The target was a DUF4440 domain-containing protein.

Target sequence: MELSDHLLMLERQLQQAEVRADRQALEALLADDFLEFGVSGGRWDKAQVLASLPQQVFIERRISEFAVQCLGADLAQVTYLCHNAAAPGRAASSAWRSSLWRCQEGRWQMLFHQGTPRPSA

Starting minibinder: MEKILKKLPNLSEKEGRELVEAIFEAIGRREKRRGRPASPADIAEIVREVAAERGIKLSPEQAAHLERYLNVDIL

Predicted structure:
């Protein structure tokens, strides 16, 4: 399996309702030093994600323009456009996303994630 | 939705759904007006405002549950 296919699979797993609600799955996918700067300005570490994400309302997400750049043997930058489905009262939206993934002992984990909101149309 | 409704036992299922939907609509209006996603602080403010407008008392724990449910800032 090529690295880009593998990392796309992992990014999609983090977007699945069952994974987002599963603390053990999240622990496996996020590095212990995980950090996120969210699309609306929050700063989140791994403990905060594990405590909050299972309680978050689920919004369907779709990935386009997925790209991977290898920065080293065990480090990759992922970028993509994330499309959030409409929810009651909230329009569909999109954001540019970037992630850093680190491989340790054959296992890839996300160590960084950032979203940049796109203007609504 | 069912998870958040269980955290609002002082409300009927209908009242809880209507509150959550009203908060979603208020978030959407603010996002449209400002042209940016609502921050966690915006959401906390909106939860308080909408509950107050509807005459609904929320404990601090209930407000926090709503804020976490409505927060889509993570991943």
């Amino acid at each position: 399996m090529e690295l880009s296919d593998h990392l796309l699979m992992l990014e999609r797993q983090l977007q699945q309702a069952e994974v987002r609600a599963d603390r053990q799955a999240l622990e496996a996918l996020l590095a212990d030093d995980f950090l996120e700067f969210g699309v609306s300005g929050g700063r989140w570490d791994k403990a905060q994600v594990l405590a909050s994400l299972p309680q978050q309302v689920f919004i369907e997400r779709r990935i386009s323009e997925f790209a991977v750049q290898c920065l080293g043997a065990d480090l990759a930058q992922v970028t993509y456009l994330c499309h959030n489905a409409a929810a009651p009262g909230r329009a569909a939206s999109s954001a540019w996303r970037s992630s850093l993934w680190r491989c340790q002992e054959g296992r890839w984990q996300m160590l960084f994630h950032q979203g940049t909101p796109r203007p609504s149309a | 939705m069912e998870k958040i409704l269980k955290k609002l036992p002082n409300l009927s299922e209908k009242e809880g759904r209507e509150l959550v939907e009203a908060i979603f609509e208020a978030i959407g209006r603010r996002e449209k007006r400002r042209g940016r996603p609502a921050s966690p602080a915006d959401i906390a403010e909106i939860v308080r405002e909408v509950a107050a407008e509807r005459g609904i008392k929320l404990s601090p724990e209930q407000a926090a549950h709503l804020e976490r449910y409505l927060n889509v800032d993570i991943l």

All structures and binding effects here were predicted by computer, not measured in experiments.

With V to R at position 72 and D to H at position 73, the first variant was predicted to fall far behind the baseline, initially the starting design. Binder D73 had hydrogen-bonded to the backbone of target V39, S40 and G42, and to the S40 and W44 side chains. H73 merely rested against V39 and S40. Binder R72 also brought a positive charge close to target R90, so either replacement could have hurt.

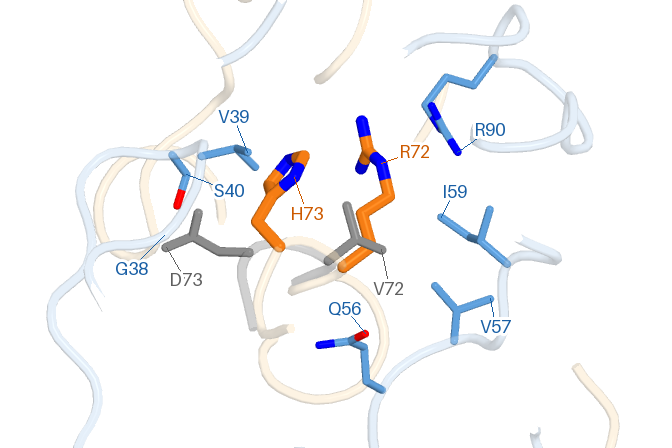
V to R at position 72 and D to H at position 73, with old side chains gray, new ones orange and target residues, including S40, I59 and R90, blue. The close-ups each come from a single predicted structure, whose polar contacts are dashed; the description keeps to bonds found in a majority of the models.

Relative to the baseline, P to Q at position 40 made a better predicted binder and was carried forward. Both residues, in helix 3, lay against target W44, while binder I74 gained a backbone hydrogen bond to target Q56. Removing the rigid proline may have let the binder settle differently.

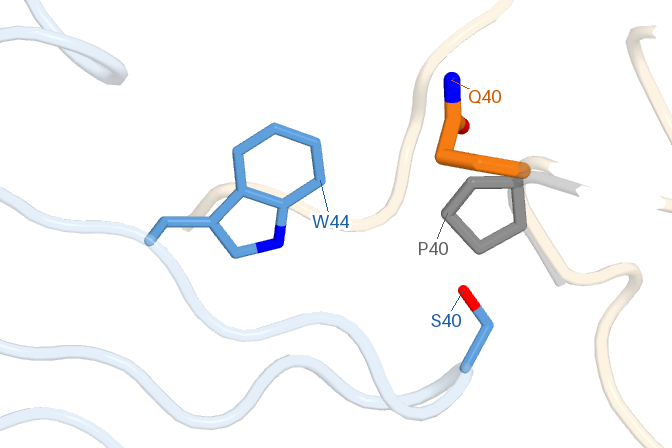
P to Q at position 40, with target S40 and W44.

Once Y to F at position 69 and L to V at position 75 were made, the modelled grip was far looser. Binder F69 kept the tyrosine's contacts with target V57. At the binder's C-terminus, V75 kept its backbone hydrogen bonds but no longer nestled against target E36, and neighbouring I74 lost backbone bonds to target R20 and Q56. That pointed to the shorter valine, without isolating it.

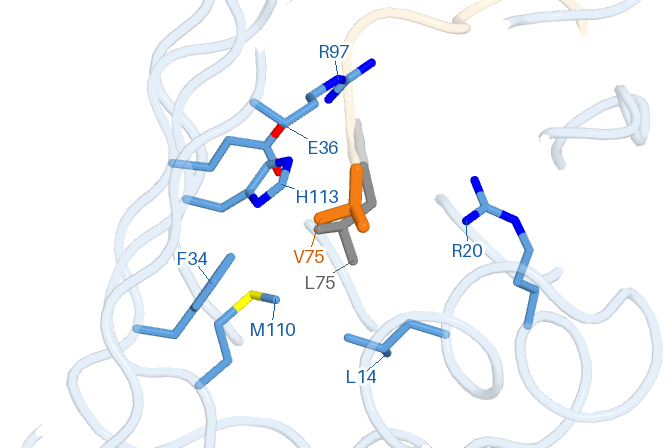
L to V at position 75, with target R20, E36, M110 and H113.

Engineered into the baseline, E to R at both positions 25 and 49 left predicted binding about the same. In helix 2, binder R25 made fuller contact with target G89 than the glutamate had, while position 49 in helix 3 had no lasting contact either way. The pair was not kept.

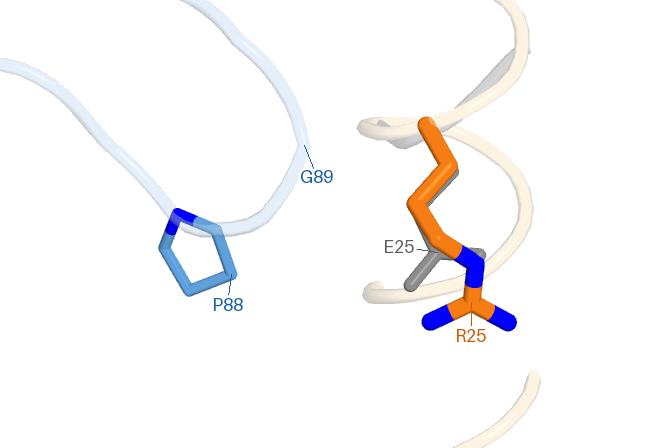
E to R at position 25, with target P88 and G89.

For E to D at position 25, the computed verdict was an equivalent binder, so the baseline stood. The glutamate had grazed target G89, and the shorter aspartate grazed P88 and G89, suggesting that little depended on this side chain's reach.

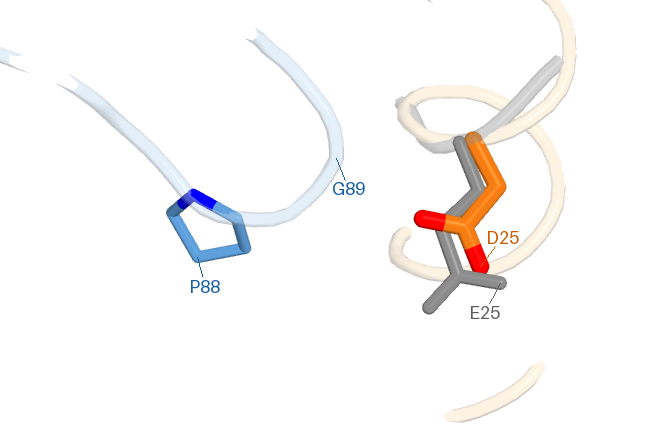
E to D at position 25, with target P88 and G89.

The predicted outlook for P to L at position 37 with D to H at position 73 was strongly negative. In a binder loop, L37 stayed against target P117 but traded S40 for V39, and adjacent A38 lost its backbone bond to target S40. Binder H73 again lacked the aspartate's hydrogen bonds, making it the common suspect in both histidine variants.

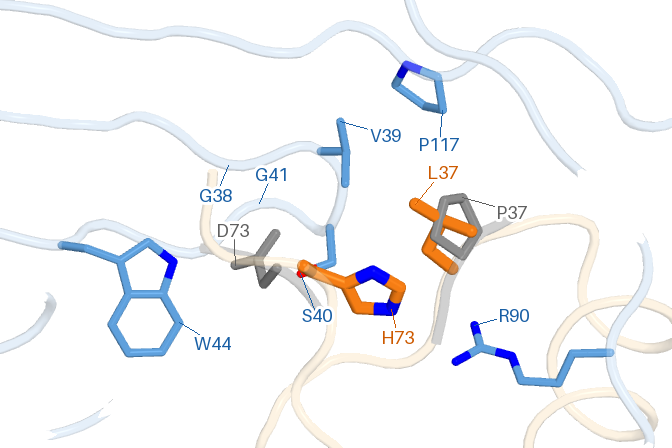
P to L at position 37 and D to H at position 73, with target V39, S40, W44 and P117.

With E to W at position 31 and D to T at position 73, the baseline remained by far the better predicted binder. Binder W31 gave up a salt bridge to target R90 and only skimmed S93 and P117. Binder T73 touched target S40 without hydrogen bonding. New helix 2 contacts with target P88 and G89 apparently could not make up for these losses.

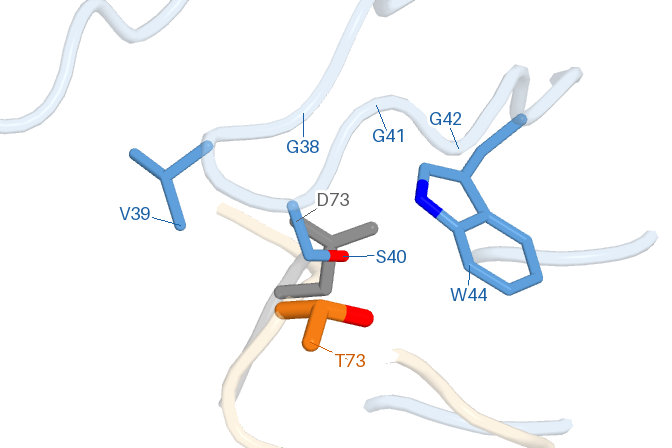
D to T at position 73, with target G38 through G42 and W44.

Compared with the baseline, F to M at position 24 with S to N at position 39 improved predicted binding, and both were kept. Binder F24 had leaned on target V57 and R90, whereas M24 only brushed the target loop from A87 to R90. Position 39 grazed target S40 before and after, and binder V72 gained contact with target Q56. These contacts did not clearly explain the gain or single out either replacement.

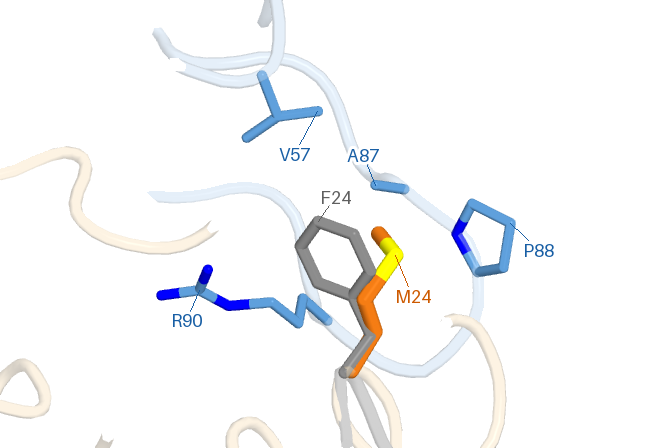
F to M at position 24, with target V57, A87, P88 and R90.

After D to S at position 73, the binder was expected to hold the target more loosely. Serine kept a hydrogen bond to target S40 but lost those to the loop backbone and W44. Made alone, this replacement showed that the aspartate itself mattered, probably because its charged carboxylate could accept hydrogen bonds from several directions at once.

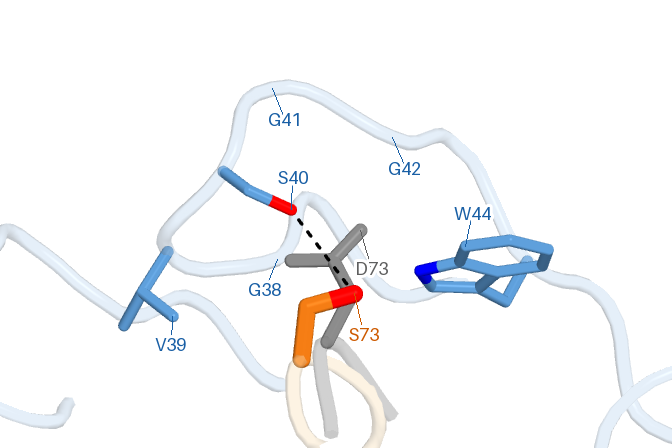
D to S at position 73, with target G38 through G42 and W44.

Introducing M to D at position 24 and L to I at position 70 greatly loosened predicted binding. Where the old residues had made only glancing contact, binder D24 formed a salt bridge with target R90, and I70 in helix 4 made a backbone hydrogen bond to it. However, binder E31 lost its own bridge to R90. The new acid may have drawn the arginine away, or the branched isoleucine may have disturbed its helix.

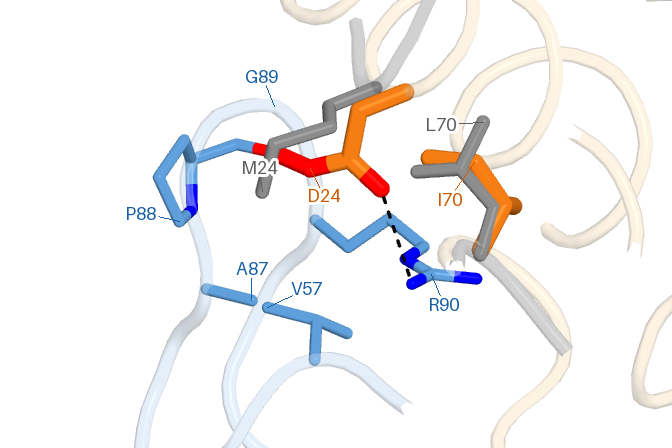
M to D at position 24 and L to I at position 70, with target V57, G89 and R90.

For K to E at position 3 with A to Y at position 38, the modelled verdict was a badly impaired binder. In helix 1, K3 had hydrogen-bonded to the backbone of target P54, while E3 found no stable partner. Binder Y38 kept the backbone bond to target S40, but binder V72 lost target Q56 and met R90. The lost lysine, the tyrosine's bulk or both could have been responsible.

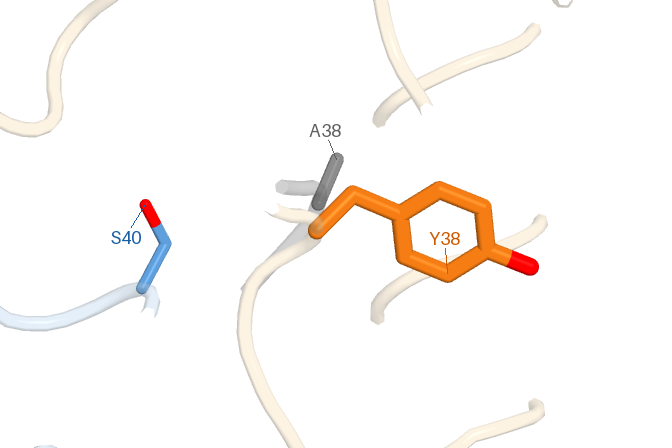
A to Y at position 38, with target S40.

The binding outlook for I to V at position 27 was predicted to be neutral, and isoleucine stayed. Both side chains reached from helix 2 to target R90, so the extra methyl group seemed dispensable.

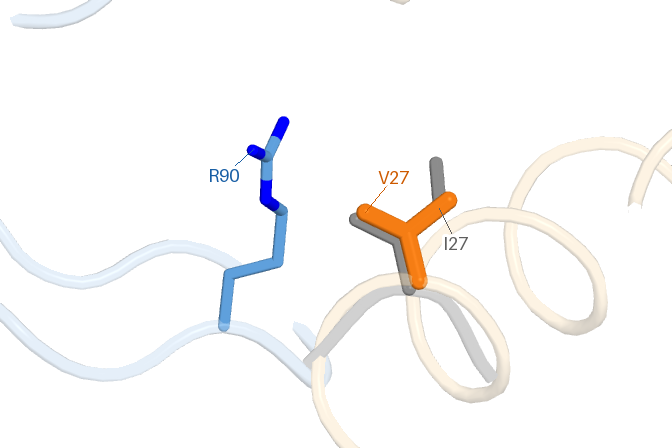
I to V at position 27, with target R90.

With V to G at position 72, the variant roughly matched the baseline in predicted binding and was not adopted. Glycine lost the valine's contacts with target Q56 and I59, and binder I74 lost its backbone bond to Q56. Meanwhile, binder D73 gained a bond to the backbone of target G41, and binder N39 settled against target S40, which may have compensated.

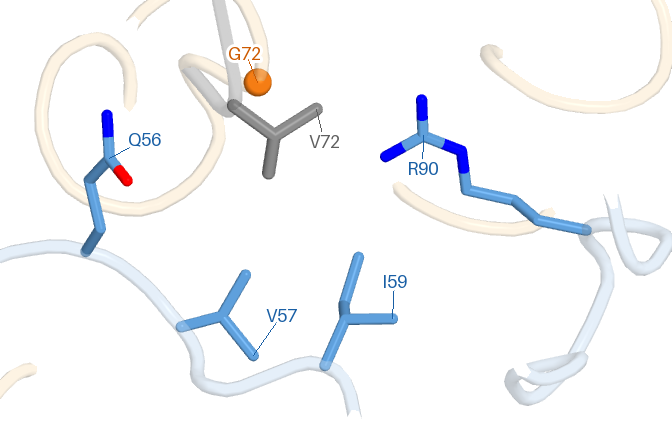
V to G at position 72, with target Q56, V57, I59 and R90.

Relative to the baseline, E to R at position 25 with V to L at position 72 gave a better predicted binder, which became the new baseline. Position 25 touched target G89 either way. Binder L72 kept target Q56 and I59 and also reached R90. Binder L70 gained a backbone bond to R90, and binder N39 and L75 met target S40 and L53, respectively. Since R25 had appeared in a neutral pair, the longer leucine seemed the likelier contributor, though it was never tried alone.

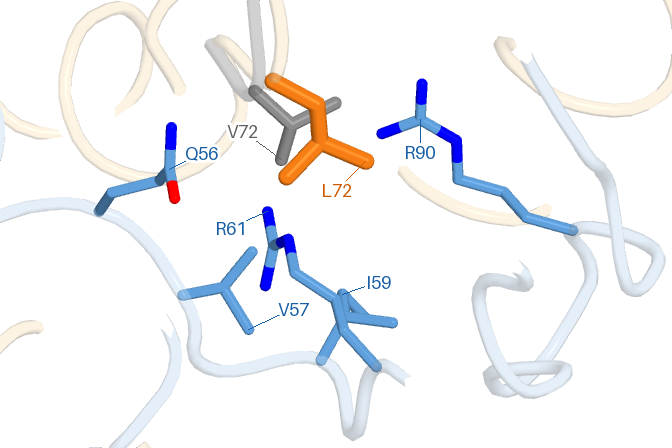
V to L at position 72, with target Q56, I59 and R90.

Once K to L at position 3 was made, the computed grip was about as tight as before, and lysine stayed. Leucine exchanged the hydrogen bond to the backbone of target P54 for contact with Q55. That bond therefore looked replaceable, and its loss alone seemed unlikely to explain the earlier variant carrying E3 and Y38.

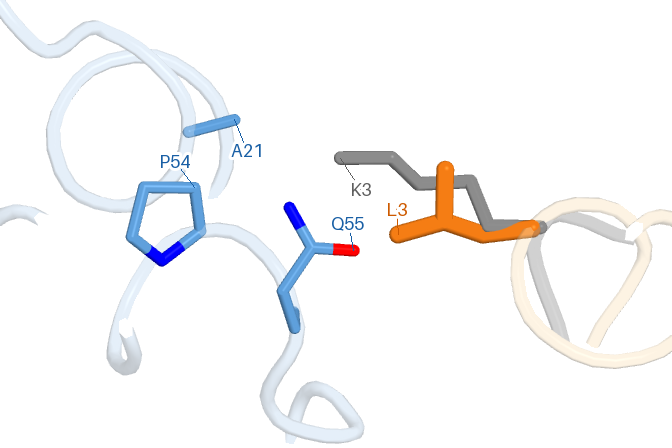
K to L at position 3, with target A21, P54 and Q55.

Built into the baseline, D to L at position 73 sharply weakened predicted binding. Leucine lay against target V39 and S40 but could form none of the aspartate's side-chain hydrogen bonds. Backbone bonds from binder L70 to target R90 and binder I74 to target Q56 also vanished, although I74 gained one to target R20. A similar shape was apparently no substitute for the carboxylate.

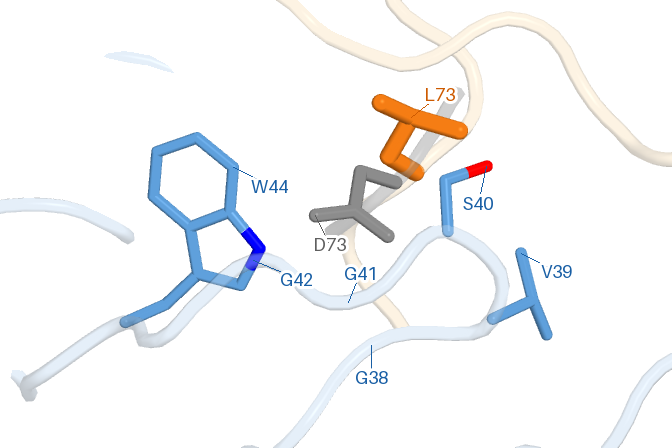
D to L at position 73, with target G38 through G42 and W44.

For I to M at position 74, the predicted verdict was an equivalent binder, leaving the baseline unchanged. Methionine kept the contacts with target W44, V49 and L53 and the backbone bond to Q56, and also reached S52. This greasy patch seemed to accept either hydrophobic shape.

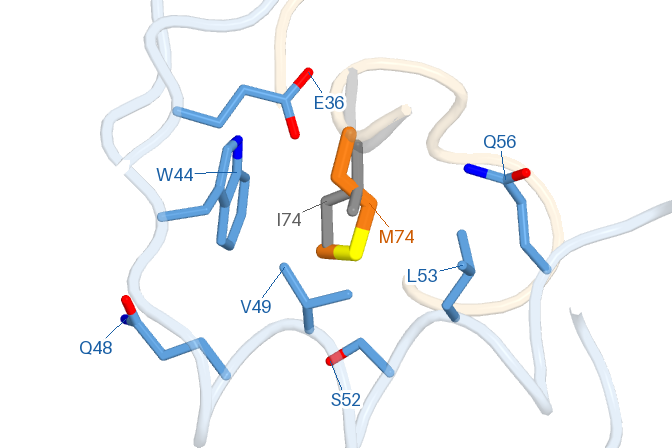
I to M at position 74, with target W44, V49, S52 and L53.

The computed outlook for L to K at position 75 was negative. Lysine gained a salt bridge with target E11, a hydrogen bond to Y80 and contact with M110. It lost the leucine's close fit against target E36 and L53 and its backbone bond to R61. The new polar partners may not have repaid those losses and the cost of stripping water from a charged group.

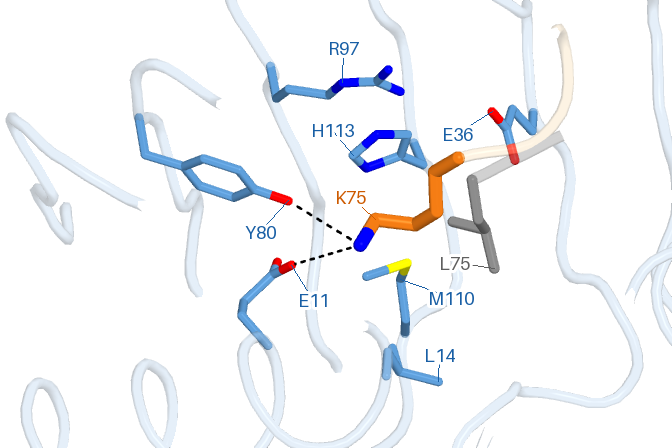
L to K at position 75, with target E11, E36, Y80 and H113.

The best design overall carried F to M at position 24, E to R at position 25, S to N at position 39, P to Q at position 40 and V to L at position 72. It was predicted to bind far better than the start, with a confidently modelled interface.

Final sequence: MEKILKKLPNLSEKEGRELVEAIMRAIGRREKRRGRPANQADIAEIVREVAAERGIKLSPEQAAHLERYLNLDIL

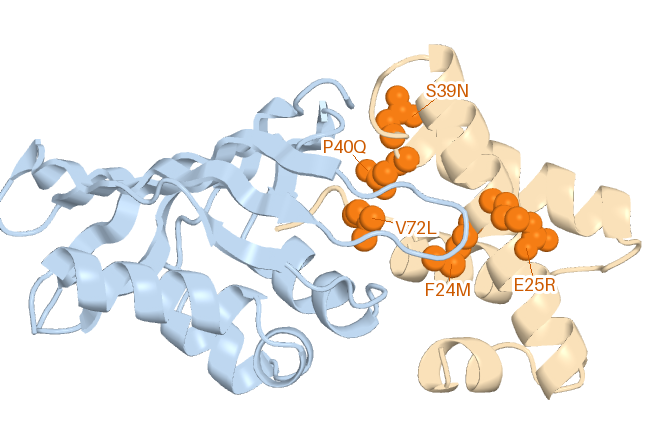
The whole final complex, with the target pale blue, the binder pale orange and side chains that differ from the start as orange spheres.

Above all, the predictions favored a binder anchored by its C-terminal tail. Position 73 called for aspartate, hydrogen-bonded to the target's V39 to G42 loop and W44; every variant with serine, threonine, histidine or leucine there fared worse. Position 74 accepted isoleucine or methionine against target W44, V49 and L53. Position 75 did best as leucine, with its backbone bonded to target R20, E36 and R61, while variants carrying lysine or valine fell behind. At position 72, leucine belonged to an improved pair and glycine was tolerated, but arginine beside target R90 looked risky.

Outside the tail, the predictions favored binder Q40 against target W44, and binder M24 and N39 as a pair. Position 25 was permissive, and valine at 27 or leucine at 3 made little difference. Variants that broke the salt bridge from binder E31 to target R90, or combined binder E3 with Y38, had much weaker predicted binding and looked best avoided, although each carried more than one replacement. A new salt bridge was no guarantee of better modelled binding when existing contacts were lost along the way.